# Side-chain substitutions in a minibinder against ribosomal protein bS6

The target was small ribosomal subunit protein bS6.

Target sequence: MTKYEGMLIARQDLGQSQVNDIVASLSEAIKKEGGEVVSVDNWGLKNLAYRIKKNRKGYYVVLNISAPANAIFEYERLARLNEDIIRFMTVKVEEFSSKKEEKAAEEQA

Starting binder sequence: GEEEEAEEAMRLASRLSPEEFEAVTRRVAEESDDDTPIPPIPLSSSSDPEYAYQARPVRRILLRGMSKEELLRLARVANQ

This is the structural model for those sequences.
Amino acid sequence: MTKYEGMLIARQDLGQSQVNDIVASLSEAIKKEGGEVVSVDNWGLKNLAYRIKKNRKGYYVVLNISAPANAIFEYERLARLNEDIIRFMTVKVEEFSSKKEEKAAEEQA
Amino acid sequence: GEEEEAEEAMRLASRLSPEEFEAVTRRVAEESDDDTPIPPIPLSSSSDPEYAYQARPVRRILLRGMSKEELLRLARVANQ
């Protein structure tokens, strides 16, 4: 399975539970295509560096995904269609950023 | 060539602090008439100690996901 890191930004008018529902729906689509969402990091509502579609804030979510490319195609297709998702970006990675030792070293630095 | 310029742009962008990256991407978005697909990095104005920790993985995703054209635009603005 290929590893991907994704981010998405949901519109500011949502609640956290609605954002969680969006992530759950996308995770289900990934599973249906043979993939897995390994972890989800919800950052909550954050100020944006620039306005997107009249939003000055947005819910940031970072996802670690292990999946075949076809699952990523479906995930991105659904994200593009969802009006609650104002931006997203997915990149292929060799290792997830949350490796235990790398995280600990960065915190002590 | 364009490939060499893109490599230099990536190196420049990778050396920016999260706060510098935020400012540059905001200027790129403001100077463009096009709807940029680049997601914004979270704004540092919250003075949250967690910001730098959260912004690093987002910046990494952005750097890996930007096209050559987007990297060149970012580097041009950063050098101003």

All structures here were modeled, and every effect on binding is a prediction drawn from them, not a measurement.

## The third helix and the loop before it

P57R ranked higher than the starting design. P57, in the binder's third helix, had only grazed target W43 and S97. The arginine packed against both, reached target V62, and formed a salt bridge with target D41 and a hydrogen bond with target N64. A longer side chain probably filled space that proline had left open, and removing a proline may also have steadied the helix. This variant became the baseline.

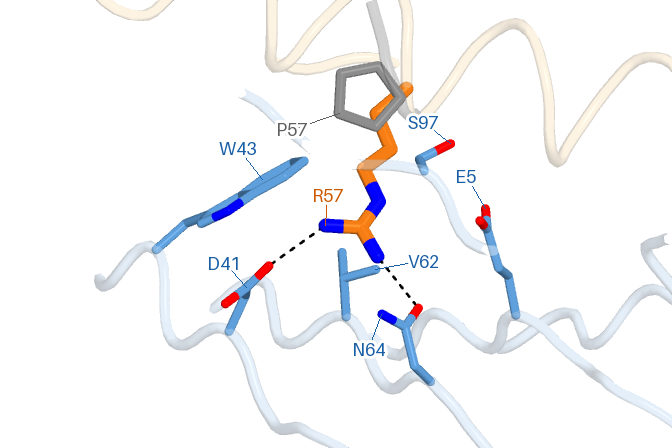
P57R is shown with target E5, D41, W43, V62, N64 and S97, with the old side chain in gray, the new one in orange and target residues in blue. Throughout, dashed lines are the polar contacts of just the one model drawn; a bond that most other predictions lack is treated as absent in the text.

Q54M + V58I ranked about level with the baseline and was not kept. In the third helix, Q54 had rested against target W43 and hydrogen-bonded to target K46, whereas methionine packed against both without that bond. Isoleucine at binder position 58 met target M7 and W43, as valine had. The pair seemed to cover much the same surface as before.

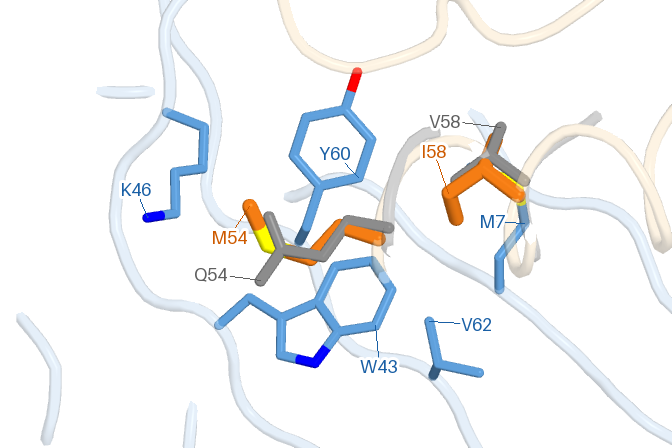
Q54M + V58I is shown with target M7, W43, K46, Y60 and V62.

P40W + R64M ranked far lower and was dropped. In the baseline, binder loop residue P40 nestled among target I9, L48, Y50 and I52, its backbone hydrogen-bonded to target Y60, while R64 of the third helix lay against target V91 and V93. The variant could not be placed reliably on the target, so its contacts were unknown. Tryptophan plausibly overfilled the proline's site, although the two substitutions were not separated.

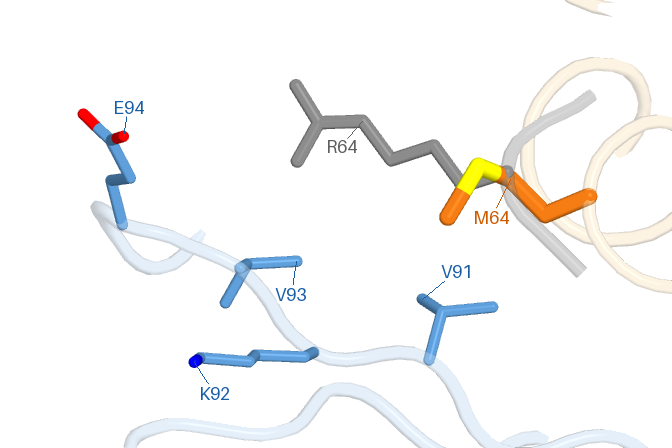
R64M is shown near target V91, K92, V93 and E94, with the variant laid onto the baseline's pose.

A13L + Q54Y ranked higher, and both substitutions entered the baseline. Position 13, in the binder's first helix, had no lasting contact with the target as either residue. Y54 gave up glutamine's hydrogen bond and packed against target W43 and K46, whose ring and long aliphatic stem can suit an aromatic neighbor. Binder R60 gained a salt bridge with target E102, while binder R57 lost target V62 and N64, and binder P39 lost target R87. The tyrosine offered the more direct explanation, but an effect of L13 on the binder's fold could not be excluded.

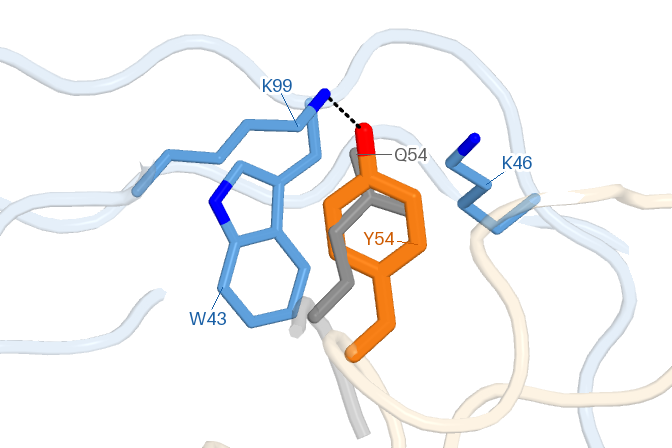
Q54Y is shown with target W43, K46 and K99.

## The third helix at target M89 and V91

R64L left the ranking essentially unchanged, so arginine stayed. Leucine leaned on target V91 as arginine had, and the salt bridge from binder R60 to target E102 disappeared. The contact at position 64 apparently relied on the hydrocarbon part of the side chain more than on its charge.

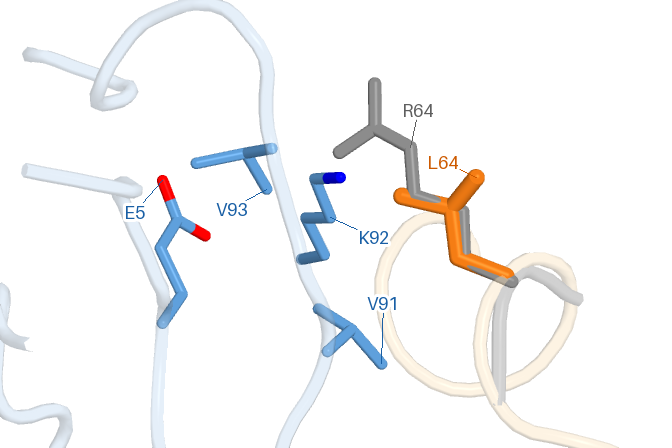
R64L is shown with target E5, V91, K92 and V93.

L62I also ranked alongside the baseline and was not adopted. Leucine had packed against target M89, which isoleucine only brushed. Elsewhere, binder P42 picked up target K46 and binder R57 regained target V62. These gains may have offset the loss, or the leucine's contact may have been modest to begin with.

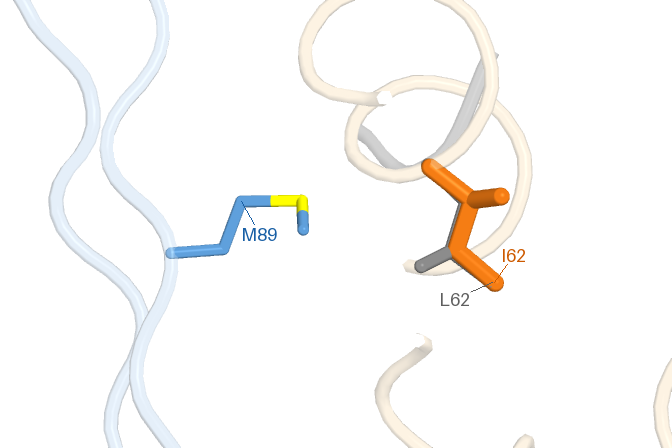
L62I is shown beside target M89.

## Facing the target's C-terminal helix

With E50I, the design ranked lower, and the baseline stood. E50, early in the binder's third helix, had formed salt bridges with target K99 and K103, whereas isoleucine found no stable partner. The bridges from binder D48 to target K46 and from binder R56 to target E106 also went, though binder P42 gained contact with K46. An acidic side chain appeared to suit this lysine-rich surface better than a hydrophobic one.

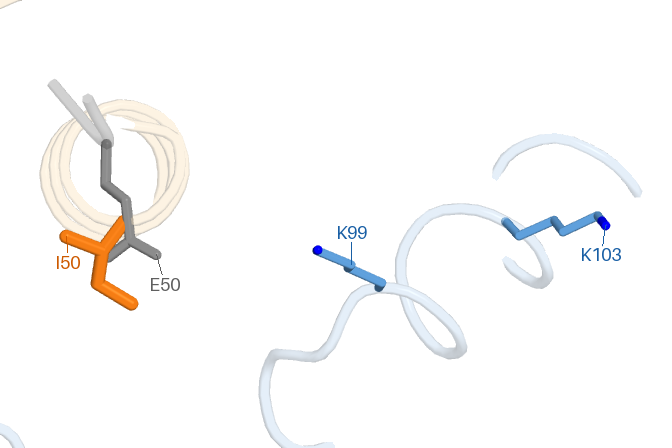
E50I is shown with target K99 and K103.

Y53W ranked lower and was set aside. Binder Y53 had lain against target K99 and E102. Tryptophan kept both, added target S98 and hydrogen-bonded to E102, and the binder's loop gained contacts with target Y50, Y60 and R87. The contacts did not explain the drop, since the interface looked richer while the ranking fell.

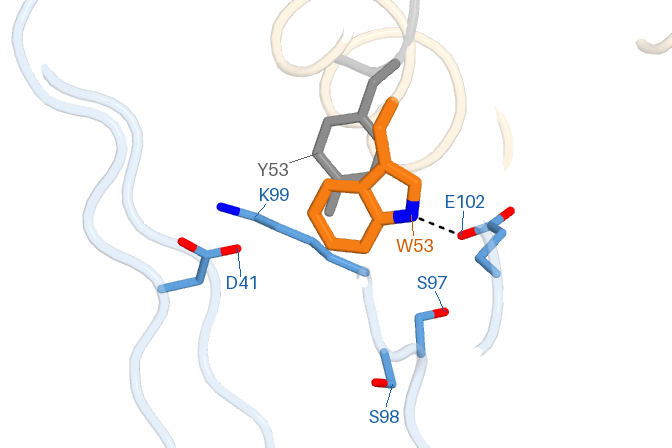
Y53W is shown with target D41, S97, S98, K99 and E102.

I38R + Y53F likewise ranked lower, and neither was retained. Binder loop residue I38 had made a backbone hydrogen bond to target Y50, and arginine packed against that tyrosine without the bond. Phenylalanine at binder position 53 kept target K99 and E102 and added K103. Either the lost loop bond or the missing hydroxyl at position 53 could have been responsible.

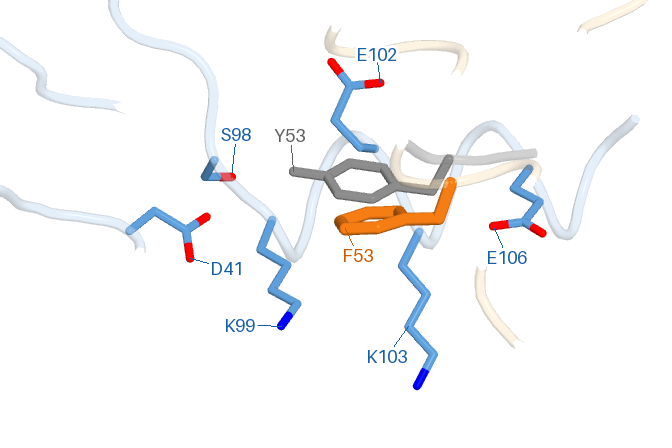
Y53F is shown with target residues including K99, E102 and K103.

## The target's sheet and its edge

L62W ranked far higher and became the baseline. Where leucine in the third helix had reached only target M89, tryptophan spread across target M7, F88 and M89. Binder T25, D34 and V58 gained contacts with target Y50, K53 and Y60, respectively, although binder R57 lost its salt bridge to target D41. The broad indole ring probably covered this hydrophobic part of the sheet in a way that neither leucine nor isoleucine could.

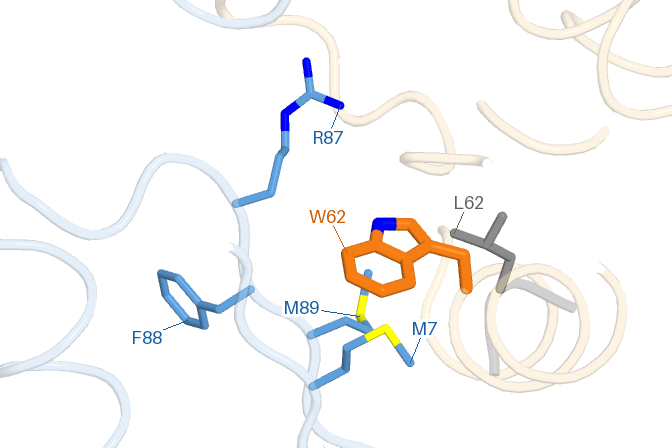
L62W is shown with target M7, R87, F88 and M89.

L43P + I61A ranked lower than this new baseline and was discarded. In the binder's loop, L43 had formed a backbone-to-backbone hydrogen bond with target N47. Proline, which has no amide hydrogen to donate, lay along target N47, L48 and A49 without that bond. In the third helix, alanine scarcely reached target M7, M89 and V91, which I61 had covered. Both losses were plausible costs, and a new salt bridge from binder R56 to target E102 evidently did not repay them.

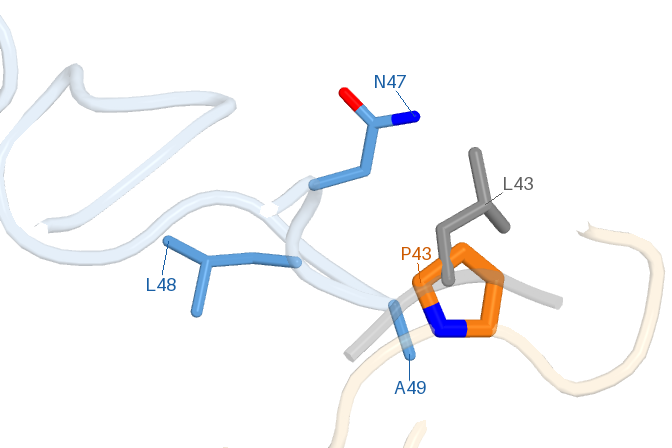
L43P is shown with target N47, L48 and A49.

## The binder's loop and second helix

I38Q ranked far lower, so isoleucine remained. In this baseline, I38 packed against target Y50 and made backbone hydrogen bonds to target Y50 and R87. Glutamine preserved the Y50 contacts but lost R87, and the binder shifted on the target. Binder P40 and I41 found new contacts, while E22, T25 and R26 of the second helix lost their hold on target A49 and Y50. The branched, hydrophobic isoleucine may have kept the loop in a shape that let loop and helix engage together.

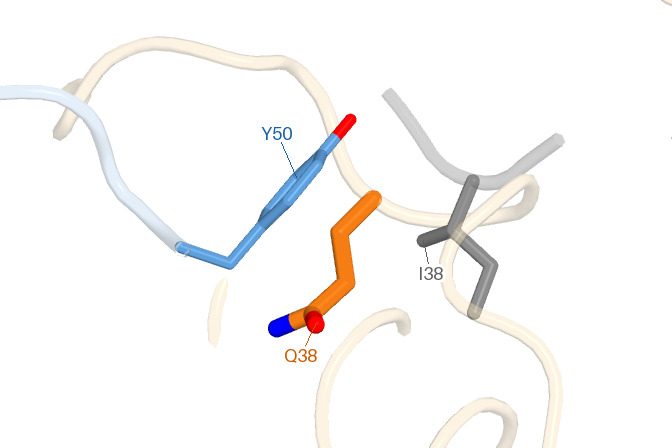
I38Q is shown beside target Y50, with the old binder laid onto the new pose.

I38G, too, ranked far lower and was not kept. Glycine retained the backbone bond to target Y50 but lost the packing there and the bond to target R87, and binder D34 parted from target K53. Both glycine and glutamine had kept the Y50 bond, so that bond alone seemed insufficient. Their shared loss of R87 suggested that the side chain helped position the backbone.

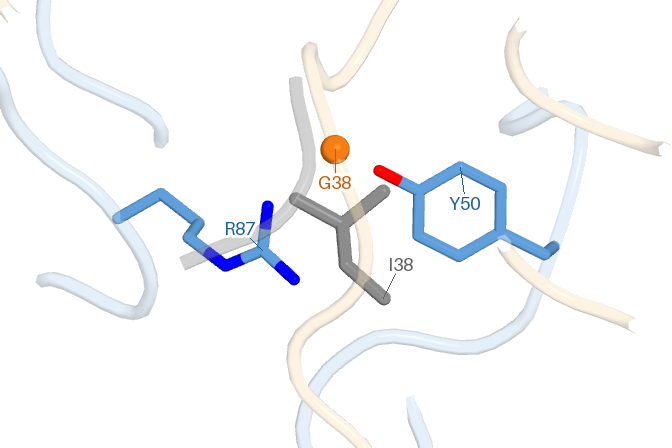
I38G is shown with target Y50 and R87.

The T36E variant ranked far lower, leaving the baseline in place. The backbone of binder T36 had hydrogen-bonded to target R87, but glutamate hardly met that arginine despite their opposite charges. Binder T25, R26 and D34 lost their contacts with target Y50, A49 and K53, while binder P42 and L43 gained packing farther along the loop. Threonine, β-branched like isoleucine, may have supported the local backbone shape.

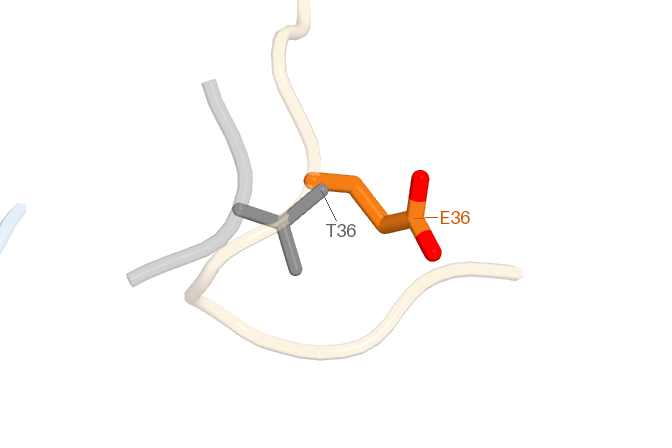
T36E is shown with no target residue near enough to be drawn.

D48G made no appreciable difference to the ranking, and aspartate was retained. Glycine gave up the loop's salt bridge to target K46, while binder S46 gained a hydrogen bond and packing with target N47. Either the bridge contributed little or the new contacts made up for it.

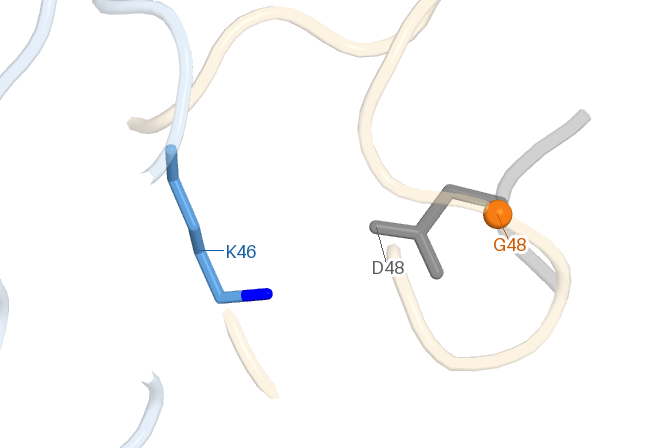
D48G is shown beside target K46.

R26I + A29L ranked lower and was not carried forward. In the second helix, R26 had hydrogen-bonded to the backbone of target A49. Isoleucine, whose side chain cannot do so, sat against target Y50, which binder position 29 touched as either alanine or leucine. Binder T25 lost Y50, binder D34 lost target K53, and binder T36 lost its bond to target R87. The missing arginine bond, crowding around Y50, or both could have unsettled this region.

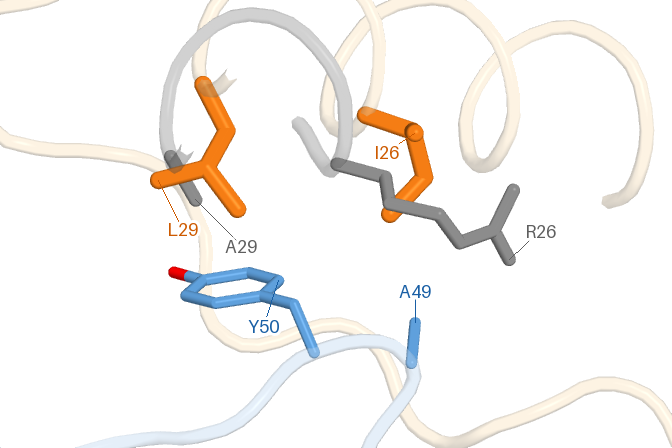
R26I + A29L is shown with target A49 and Y50.

## The third helix from target V91 to W43

G65Y ranked far lower, and glycine stayed. Binder G65 had only skimmed target M89 and V91. Tyrosine packed against both, but binder W62 lost target M7 and binder D34 lost target K53. The added ring probably acted as a wedge, gaining its own contacts at the expense of the nearby tryptophan's fit.

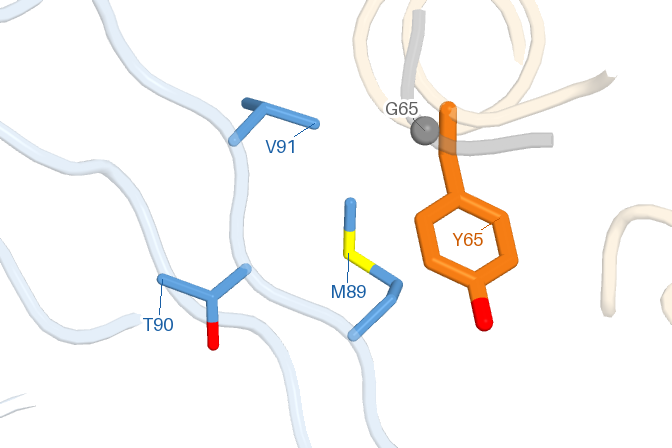
G65Y is shown with target M89, T90 and V91.

Y54D + R57M ranked on a par with the baseline and did not replace it. Y54 had packed against target W43 and K46, while aspartate kept W43 and formed salt bridges with target K46 and K99. R57 had by then been bridging to target E5 and hydrogen-bonding to the backbone of target S97. Methionine gave those up and rested on target W43 and V62. Gains at one position may have balanced losses at the other, with W43 covered throughout.

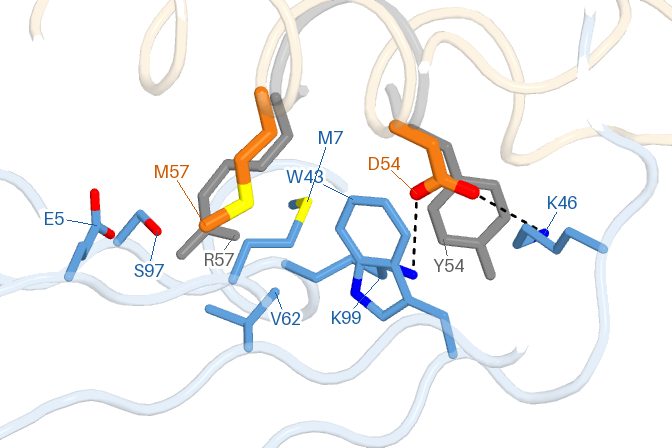
Y54D + R57M is shown with target residues including E5, W43, K46, V62, S97 and K99.

Y53M + Y54P ranked far lower and was dropped. Binder position 53 exchanged its contact with target K99 for target W43 and E102, and proline touched target W43 and K46 as Y54 had. Binder I61 gained target E5, but the salt bridges from binder D48 to target K46 and from binder E50 to target K99 were lost. Proline may have distorted the early part of the helix, although removing the ring at position 53 could also have contributed.

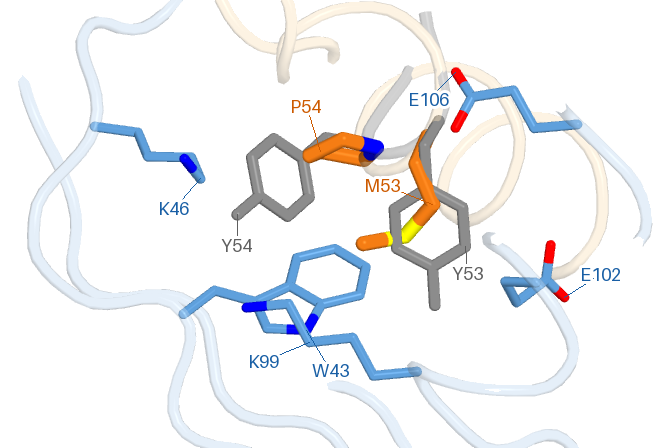
Y53M + Y54P is shown with target W43, K46, K99, E102 and E106.

## The whole interface

The best design overall carried A13L + Q54Y + P57R + L62W. It ranked far higher than the starting design, and its interface was predicted with confidence.

Final binder sequence: GEEEEAEEAMRLLSRLSPEEFEAVTRRVAEESDDDTPIPPIPLSSSSDPEYAYYARRVRRIWLRGMSKEELLRLARVANQ

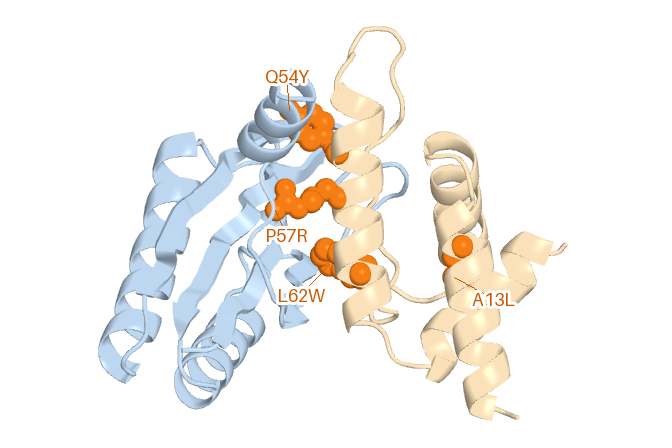
The final complex is shown with the target in pale blue, the binder in pale orange and the side chains of A13L, Q54Y, P57R and L62W as orange spheres.

The predictions favored a binder whose third helix covered the hydrophobic face of the target's sheet. The clearest preference was for tryptophan at binder position 62, over target M7, F88 and M89, with binder V58 and I61 packed alongside. Near target W43, arginine was preferred to proline at binder position 57, and tyrosine at 54 was favored in combination with L13. Aspartate at 54 together with methionine at 57 did about as well. Toward target K99, the models favored glutamate over isoleucine at binder position 50 and tyrosine over tryptophan at 53. Binder positions 48 and 64 tolerated losing their charge.

The predictions also favored keeping the binder's loop hydrogen-bonded through its backbone to target N47, A49, Y50, Y60 and R87. Single substitutions supported the β-branched T36 and I38 in the binder, whereas the case for its R26, A29, P40, L43 and I61 rested on paired substitutions. The changes to avoid, as modeled, were glutamate at 36, glutamine or glycine at 38 and a bulky ring at 65, and less certainly tryptophan at 40 or proline at 43 or 54.